# Substitutions in a nanobody against an Imm8 family immunity protein

The surface covered by this nanobody consists of exposed β-strands and neighbouring loops on an Imm8 family immunity protein from Streptosporangiaceae. It mixes nonpolar side chains and histidines with several acidic residues.

Target sequence: MRAEVKGFHSPDLAWGMEIPSGDCFGIVLQIFIGPIGGDGEESFDVLICTPDYLQKQVRESGIVDGRHHLIIDTFDHQKIEYYIQKRVASIESETWDRLAEKLGRIGLWEYEDYED

Starting nanobody (VHH): QVQLVESGGGSVQAGGSLRLSCAASGKLFSNYIVGWFRQAPGKEREGVAALKLSDGKTYYADSVKGRFTVSLDNAKNTVYLQMNSLKPEDTALYYCAAYERPSGGGQPFRIKYYWGQGTQVTVSA

Folding the sequences together gives this model.
């Protein structure tokens, strides 16, 4: 089973329509990923940030766990999307749940650590 | 918790107008983006228009610039999409979206993204 990106959204940026100003920013990107050619999608979230933003976080909290951070120099929607799509395409598993667990290496899966 | 109710969809002839409404039952936070999205059959969901609540700036996909206008009525807690000069290519299921960050949640950037049910817009030639 392989996955594909179904869409990109952000609560912090008009994704595909806006470029962040300055060299110190952090934005959340929601990546909707589902089975290739199939219906349905689940969210995998990343923080896209600059090194200066990350340094600011470290100074304020002392320690940043760095998980699901995508650290960039120059903001470019096409490069970010291509990188994520390439990472998603490189992952394969037998079931959706196992595939989604691996996709959790790319972004915070909405069902990570979910118990029924 | 935020609930979204979309309305105002329907069928119109090319060149016509529709106004979509997205009524929110929860508070829209001033540092967030509220957006309209659309999905046609067999296509990826695409952003159409966005309103950044922090500064009131609006953003539009190139395909709708000059024809669509997004706005917010704070008193009614409702986001609108005014669609003018409609084309058959605008035929899609239109969604609005909002989100929240759970109190005391896990990751600092964890959010929940809520979609409305969508409202169908059909534009005939």
């Amino acid at each position: 089973m392989r996955a594909e990106v179904k869409g990109f959204h952000s609560p912090d940026l008009a994704w595909g329509m806006e470029i962040p100003s300055g060299d110190c920013f952090g934005i959340v990107l929601q990546i909707f990923i589902g089975p290739i050619g199939g219906d349905g999608e689940e969210s995998f979230d990343v923080l896209i940030c600059t090194p200066d933003y990350l340094q600011k976080q470290v100074r304020e909290s002392g320690i940043v766990d760095g998980r699901h951070h995508l650290i960039i120099d120059t903001f470019d929607h096409q490069k970010i999307e291509y990188y994520i799509q390439k990472r998603v395409a490189s992952i394969e598993s037998e079931t959706w749940d196992r595939l989604a667990e691996k996709l959790g290496r790319i972004g915070l899966w909405e069902y990570e650590d979910y118990e029924d | 918790q935020v609930q979204l109710v979309e309305s105002g969809g329907g069928s119109v002839q090319a060149g016509g107008s529709l106004r979509l409404s997205c009524a929110a039952s929860g508070k829209l936070f001033s540092n967030y983006i509220v957006g309209w999205f659309r999905q046609a059959p067999g296509k990826e969901r695409e952003g159409v228009a966005a309103l950044k609540l922090s500064d009131g700036k609006t953003y539009y996909a190139d395909s709708v610039k000059g024809r669509f206008t997004v706005s917010l009525d704070n008193a009614k807690n409702t986001v609108y999409l005014q669609m003018n000069s409609l084309k058959p290519e605008d035929t899609a299921l239109y969604y609005c979206a909002a989100y929240e960050r759970p109190s005391g949640g896990g990751q600092p950037f964890r959010i929940k993204y809520y979609w409305g049910q969508g409202t169908q817009v059909t534009v005939s030639a």

In the starting model, the binder's CDR1 and CDR2 met the target loop running from Pro11 to Glu18, while CDR3 lay across the strands, with framework residues alongside. Numbering is sequential along each chain and follows no antibody scheme. However plausible they seem, the structures and binding effects described here are only predictions, computed rather than measured.

Each candidate was made from the best design so far, called the parent, and compared with it.

## 1. Leucine in place of Tyr113

Leucine in place of Tyr113, in CDR3, gave a predicted gain. The tyrosine had rested on target Gln30, whereas leucine lay against target His9 and Phe32, whose rings may be better partners for a compact nonpolar side chain. Elsewhere, binder Tyr99 gained a hydrogen bond to the backbone of target Ser10, and binder Arg101 lost its salt bridge to target Asp12. This candidate became the parent.

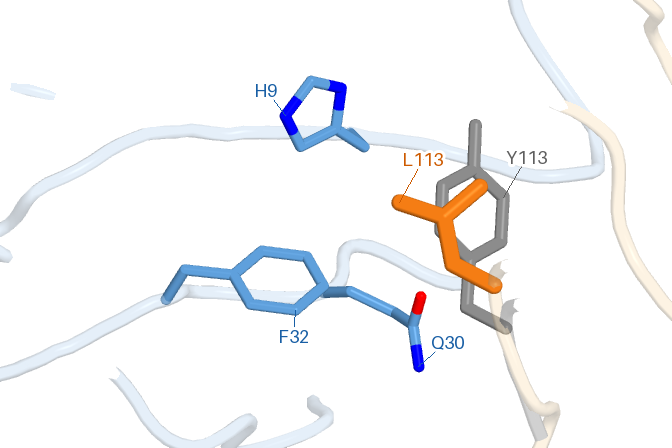
Leucine (orange) in place of Tyr113 (gray), with target His9, Gln30 and Phe32 in blue. In every panel, a dashed line is a polar contact in that particular model; only those that persist from model to model count as bonds in the text.

## 2. Threonine in place of Ile33

With threonine in place of Ile33, in CDR1, the modelled interface deteriorated. Isoleucine had lain along target Pro11, Asp12, Leu13 and Ala14, with a hydrogen bond between its backbone and that of Pro11. Threonine made no lasting contact, and the binder shifted, bringing its framework Glu44 close to target Gln85 and the like-charged Glu81. In this parent, the isoleucine probably helped hold CDR1 against the loop.

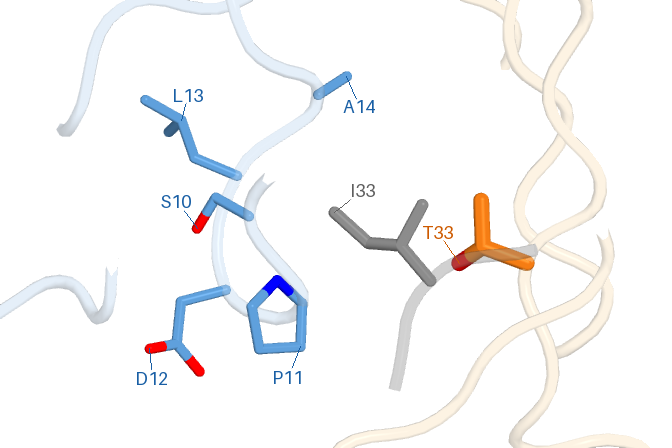
Threonine in place of Ile33, beside target residues Ser10 to Ala14.

## 3. Phenylalanine in place of Tyr99

Phenylalanine in place of Tyr99, in CDR3, brought a predicted loss. The ring still met target Ser10 and Pro11 and also reached His9, but without a hydroxyl it could not bond to the Ser10 backbone. The backbone bond between binder Ile33 and target Pro11 went too. The hydroxyl seemed useful in this parent's arrangement.

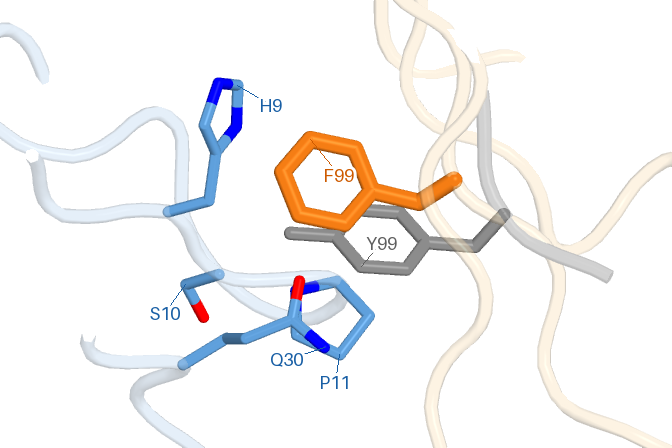
Phenylalanine in place of Tyr99, with target His9, Ser10, Pro11 and Gln30.

## 4. Glycine in place of Tyr59

Glycine in place of Tyr59, in CDR2, caused a large predicted loss. Tyrosine had covered target Ala14, Met17 and Glu18 and formed a hydrogen bond to Glu18. The candidate could not be placed on the target with confidence. Glycine removes both ring and hydroxyl and loosens the backbone, any of which could have contributed.

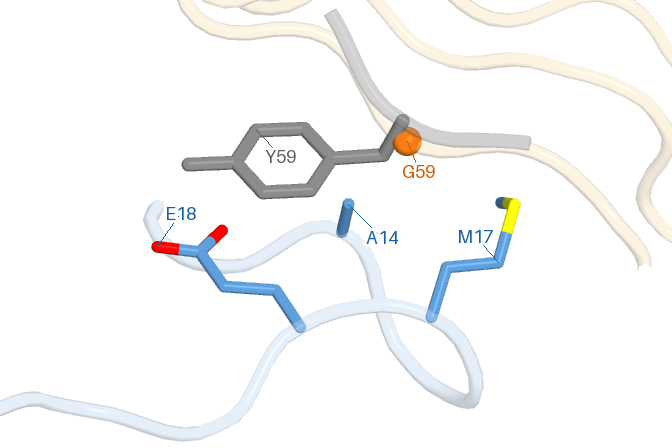
Glycine in place of Tyr59, overlaid on the parent's pose, with target Ala14, Met17 and Glu18.

## 5. Leucine in place of Gln107

Putting leucine in place of Gln107, in CDR3, led to a predicted loss. Glutamine had no consistent partner, and leucine found one in target Leu47. However, binder Phe109 came away from target Asp45 and Leu108, and binder Ile33 lost its backbone bond. The new contact apparently did not repay the disturbance around it.

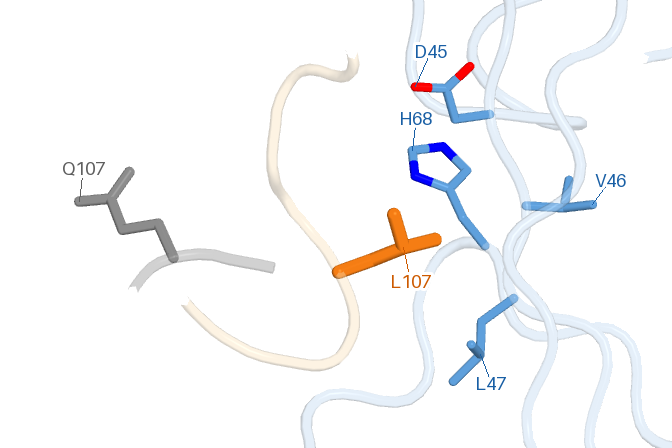
Leucine in place of Gln107, with the parent overlaid on the new pose, near target Asp45, Val46, Leu47 and His68.

## 6. Tryptophan in place of Tyr59

With tryptophan in place of Tyr59, the modelled interface deteriorated sharply. No reliable pose remained to compare with the tyrosine's fit on target Ala14, Met17 and Glu18. Aromatic character alone was evidently insufficient: the larger indole may fit poorly, and it lacks the hydroxyl that suited Glu18.

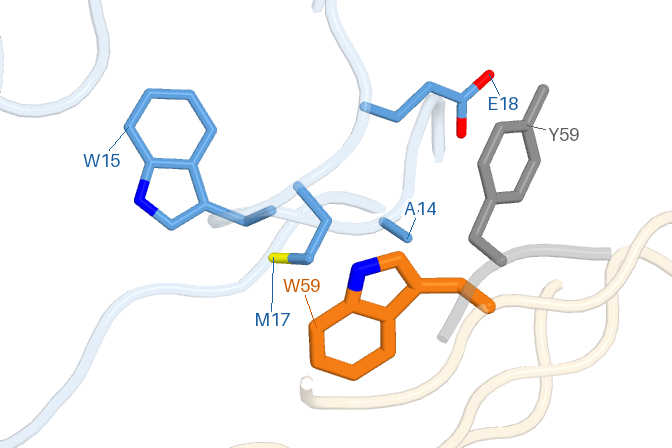
Tryptophan in place of Tyr59, with target Ala14, Trp15, Met17 and Glu18.

## 7. Glutamate in place of Tyr59

Glutamate in place of Tyr59 produced a large predicted loss. The binder's position became uncertain, so any explanation rests on chemistry. The substitution removed the ring that lay on target Ala14 and Met17, and it would put a negative charge beside target Glu18, where tyrosine had offered a hydrogen bond.

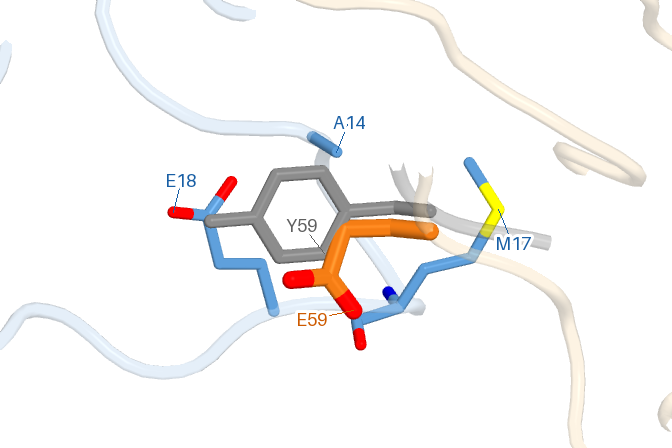
Glutamate in place of Tyr59, with target Ala14, Met17 and Glu18.

## 8. Arginine in place of Lys52

Arginine in place of Lys52, in CDR2, left the modelled interface essentially unchanged. Both side chains formed a salt bridge with target Glu18 and a hydrogen bond to the backbone of target Asp12. Either positive group appeared to serve, and the parent kept its lysine.

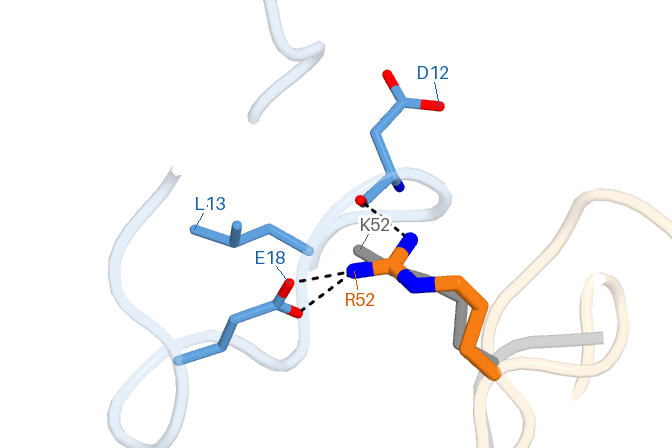
Arginine in place of Lys52, with target Asp12, Leu13 and Glu18.

## 9. Glutamine in place of Leu113

Glutamine in place of Leu113 resulted in a predicted loss. It kept the leucine's contact with target Phe32 but not that with His9, and binder Ile33 and Tyr99 lost their hydrogen bonds to the target backbone. Taken with the earlier tyrosine, this suggested that the site prefers a nonpolar side chain of moderate size.

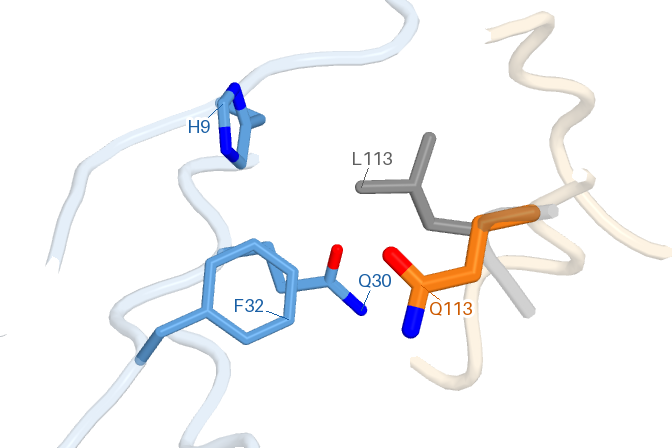
Glutamine in place of Leu113, with target His9, Gln30 and Phe32.

## 10. Glutamate in place of Tyr99

With glutamate in place of Tyr99, the modelled interface deteriorated badly. Tyrosine had sat on target Ser10 and Pro11, whereas this candidate had no dependable pose. A carboxylate is costly to bury against proline, and the nearby target Asp12 may have repelled it.

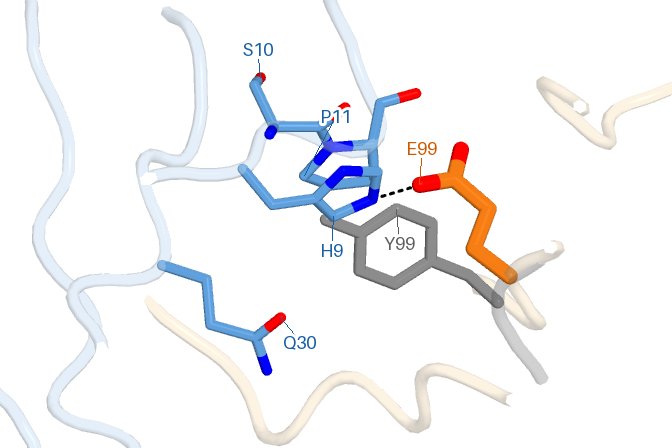
Glutamate in place of Tyr99, with target His9, Ser10, Pro11 and Gln30.

## 11. Isoleucine in place of Pro108

Isoleucine in place of Pro108, in CDR3, came out as a predicted loss. Proline had only grazed target Val28, while isoleucine reached target Val46, Leu47, His68 and Leu108. That added packing does not explain the result. Binder Phe109 did lose contact with target Asp45, and CDR1 loosened at target Pro11, so proline's rigidity may have helped shape the binding surface.

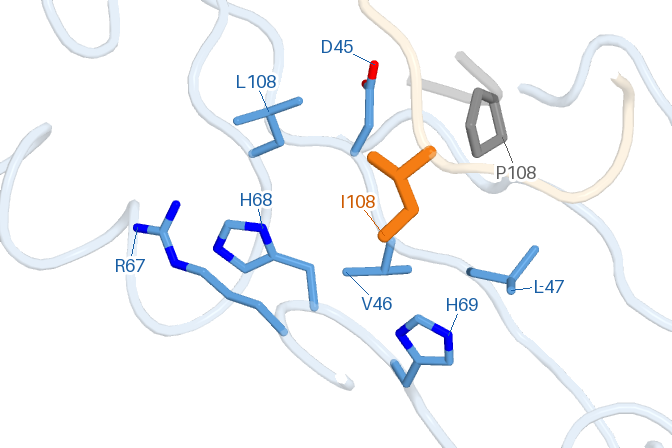
Isoleucine in place of binder Pro108, with target residues including Val46, Leu47, His68 and Leu108.

## 12. Serine in place of Ile33

Serine in place of Ile33 gave a large predicted loss. No trustworthy pose emerged. A small polar side chain presumably could not replace the isoleucine's packing along target Pro11 to Ala14, on which this parent seemed to rely.

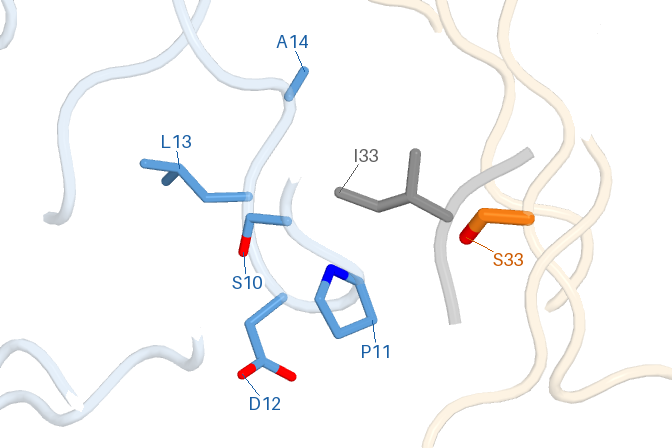
Serine in place of Ile33, beside target residues Ser10 to Ala14.

## 13. Phenylalanine in place of Ile111

With phenylalanine in place of Ile111, in CDR3, the modelled interface improved. Isoleucine had contributed a hydrogen bond from its backbone to target Gln30. The ring instead spread over target Pro11, Val28, Gln30 and Asp45, probably filling the space between loop and strands more fully. Binder Arg45 and Tyr99 gained contact with target His9, while binder Tyr32 and Ile33 lost their hold on Pro11. The substitution was carried forward.

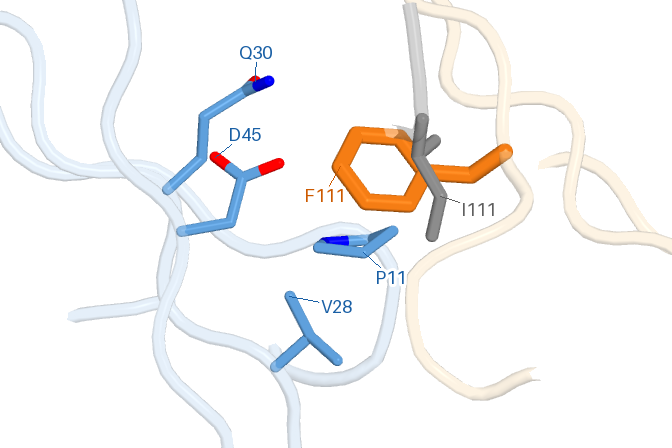
Phenylalanine in place of Ile111, with target Pro11, Val28, Gln30 and Asp45.

## 14. Valine in place of Tyr99

Valine in place of Tyr99 yielded a predicted gain. Both residues touched target His9 and Pro11, and in this parent the tyrosine no longer bonded to Ser10, so its hydroxyl was probably dispensable. Binder Leu113 regained contact with target His9 as framework Phe37 and Arg45 lost theirs. The contacts do not clearly explain the gain, though a smaller residue may sit more easily alongside binder Phe111. This candidate became the parent.

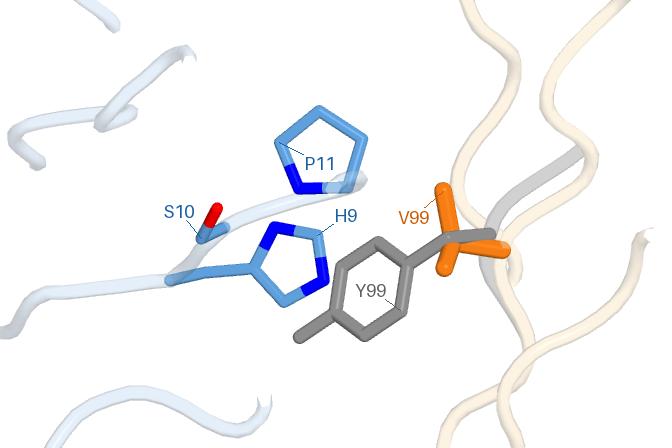
Valine in place of Tyr99, with target His9, Ser10 and Pro11.

## 15. Threonine in place of Ile33

With threonine in place of Ile33, the modelled interface improved, and the substitution was kept. By now isoleucine only brushed target Pro11, Asp12 and Leu13, and threonine made no persistent contact. Unlike in candidate 2, there was little packing to lose. No new contact accounts for the gain, although a smaller, polar residue may suit a position that had largely left the interface.

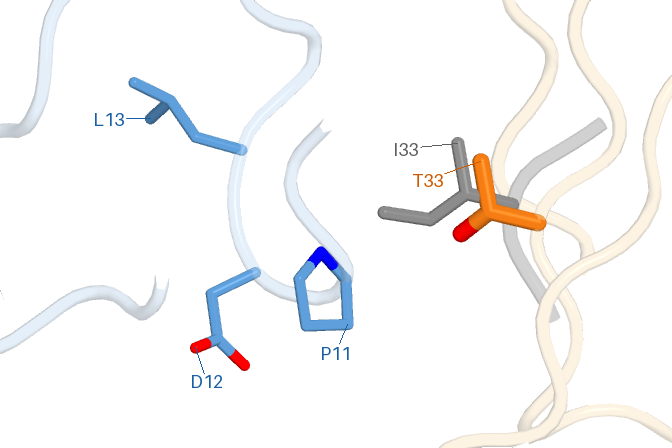
Threonine in place of Ile33, with target Pro11, Asp12 and Leu13.

## The resulting design

Candidate 15 was the best overall, with a large predicted gain over the start and a confidently modelled interface. It carried Thr33, Val99, Phe111 and Leu113.

Final sequence: QVQLVESGGGSVQAGGSLRLSCAASGKLFSNYTVGWFRQAPGKEREGVAALKLSDGKTYYADSVKGRFTVSLDNAKNTVYLQMNSLKPEDTALYYCAAVERPSGGGQPFRFKLYWGQGTQVTVSA

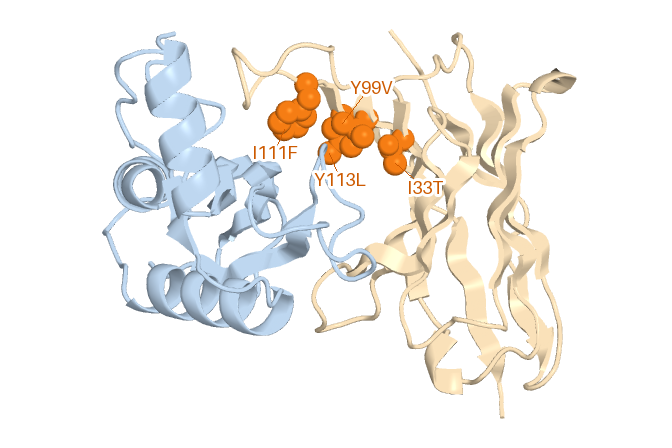
The final complex, with the target in pale blue, the binder in pale orange and the side chains that differ from the start as orange spheres.

## What this target wants from a binder

The predictions favor a nonpolar CDR3 surface across the strands and the adjoining loop. That means phenylalanine at binder position 111 over target Pro11, Val28 and Gln30, leucine at 113 on target His9 and, with Phe111 present, valine at 99 against His9 and Pro11. Binder Phe109 covered the patch around target Val46 and Leu47, and binder Trp115 covered target Phe32, though neither was varied.

In CDR2, they favor tyrosine at 59 against target Ala14, Met17 and Glu18, with lysine or arginine at 52 to pair with Glu18. Binder Arg45 and Arg101, also never varied, formed salt bridges with target Glu41 and Asp12, respectively.

The predictions disfavor glutamate at binder position 59 or 99, glycine or tryptophan at 59, and glutamine at 113. Leucine at 107 and isoleucine at 108 are also disfavored, having added contacts while disturbing others. Position 33 depends on its surroundings: isoleucine is favored while it lies against the target loop, and threonine once that packing has faded and Phe111 and Val99 are in place.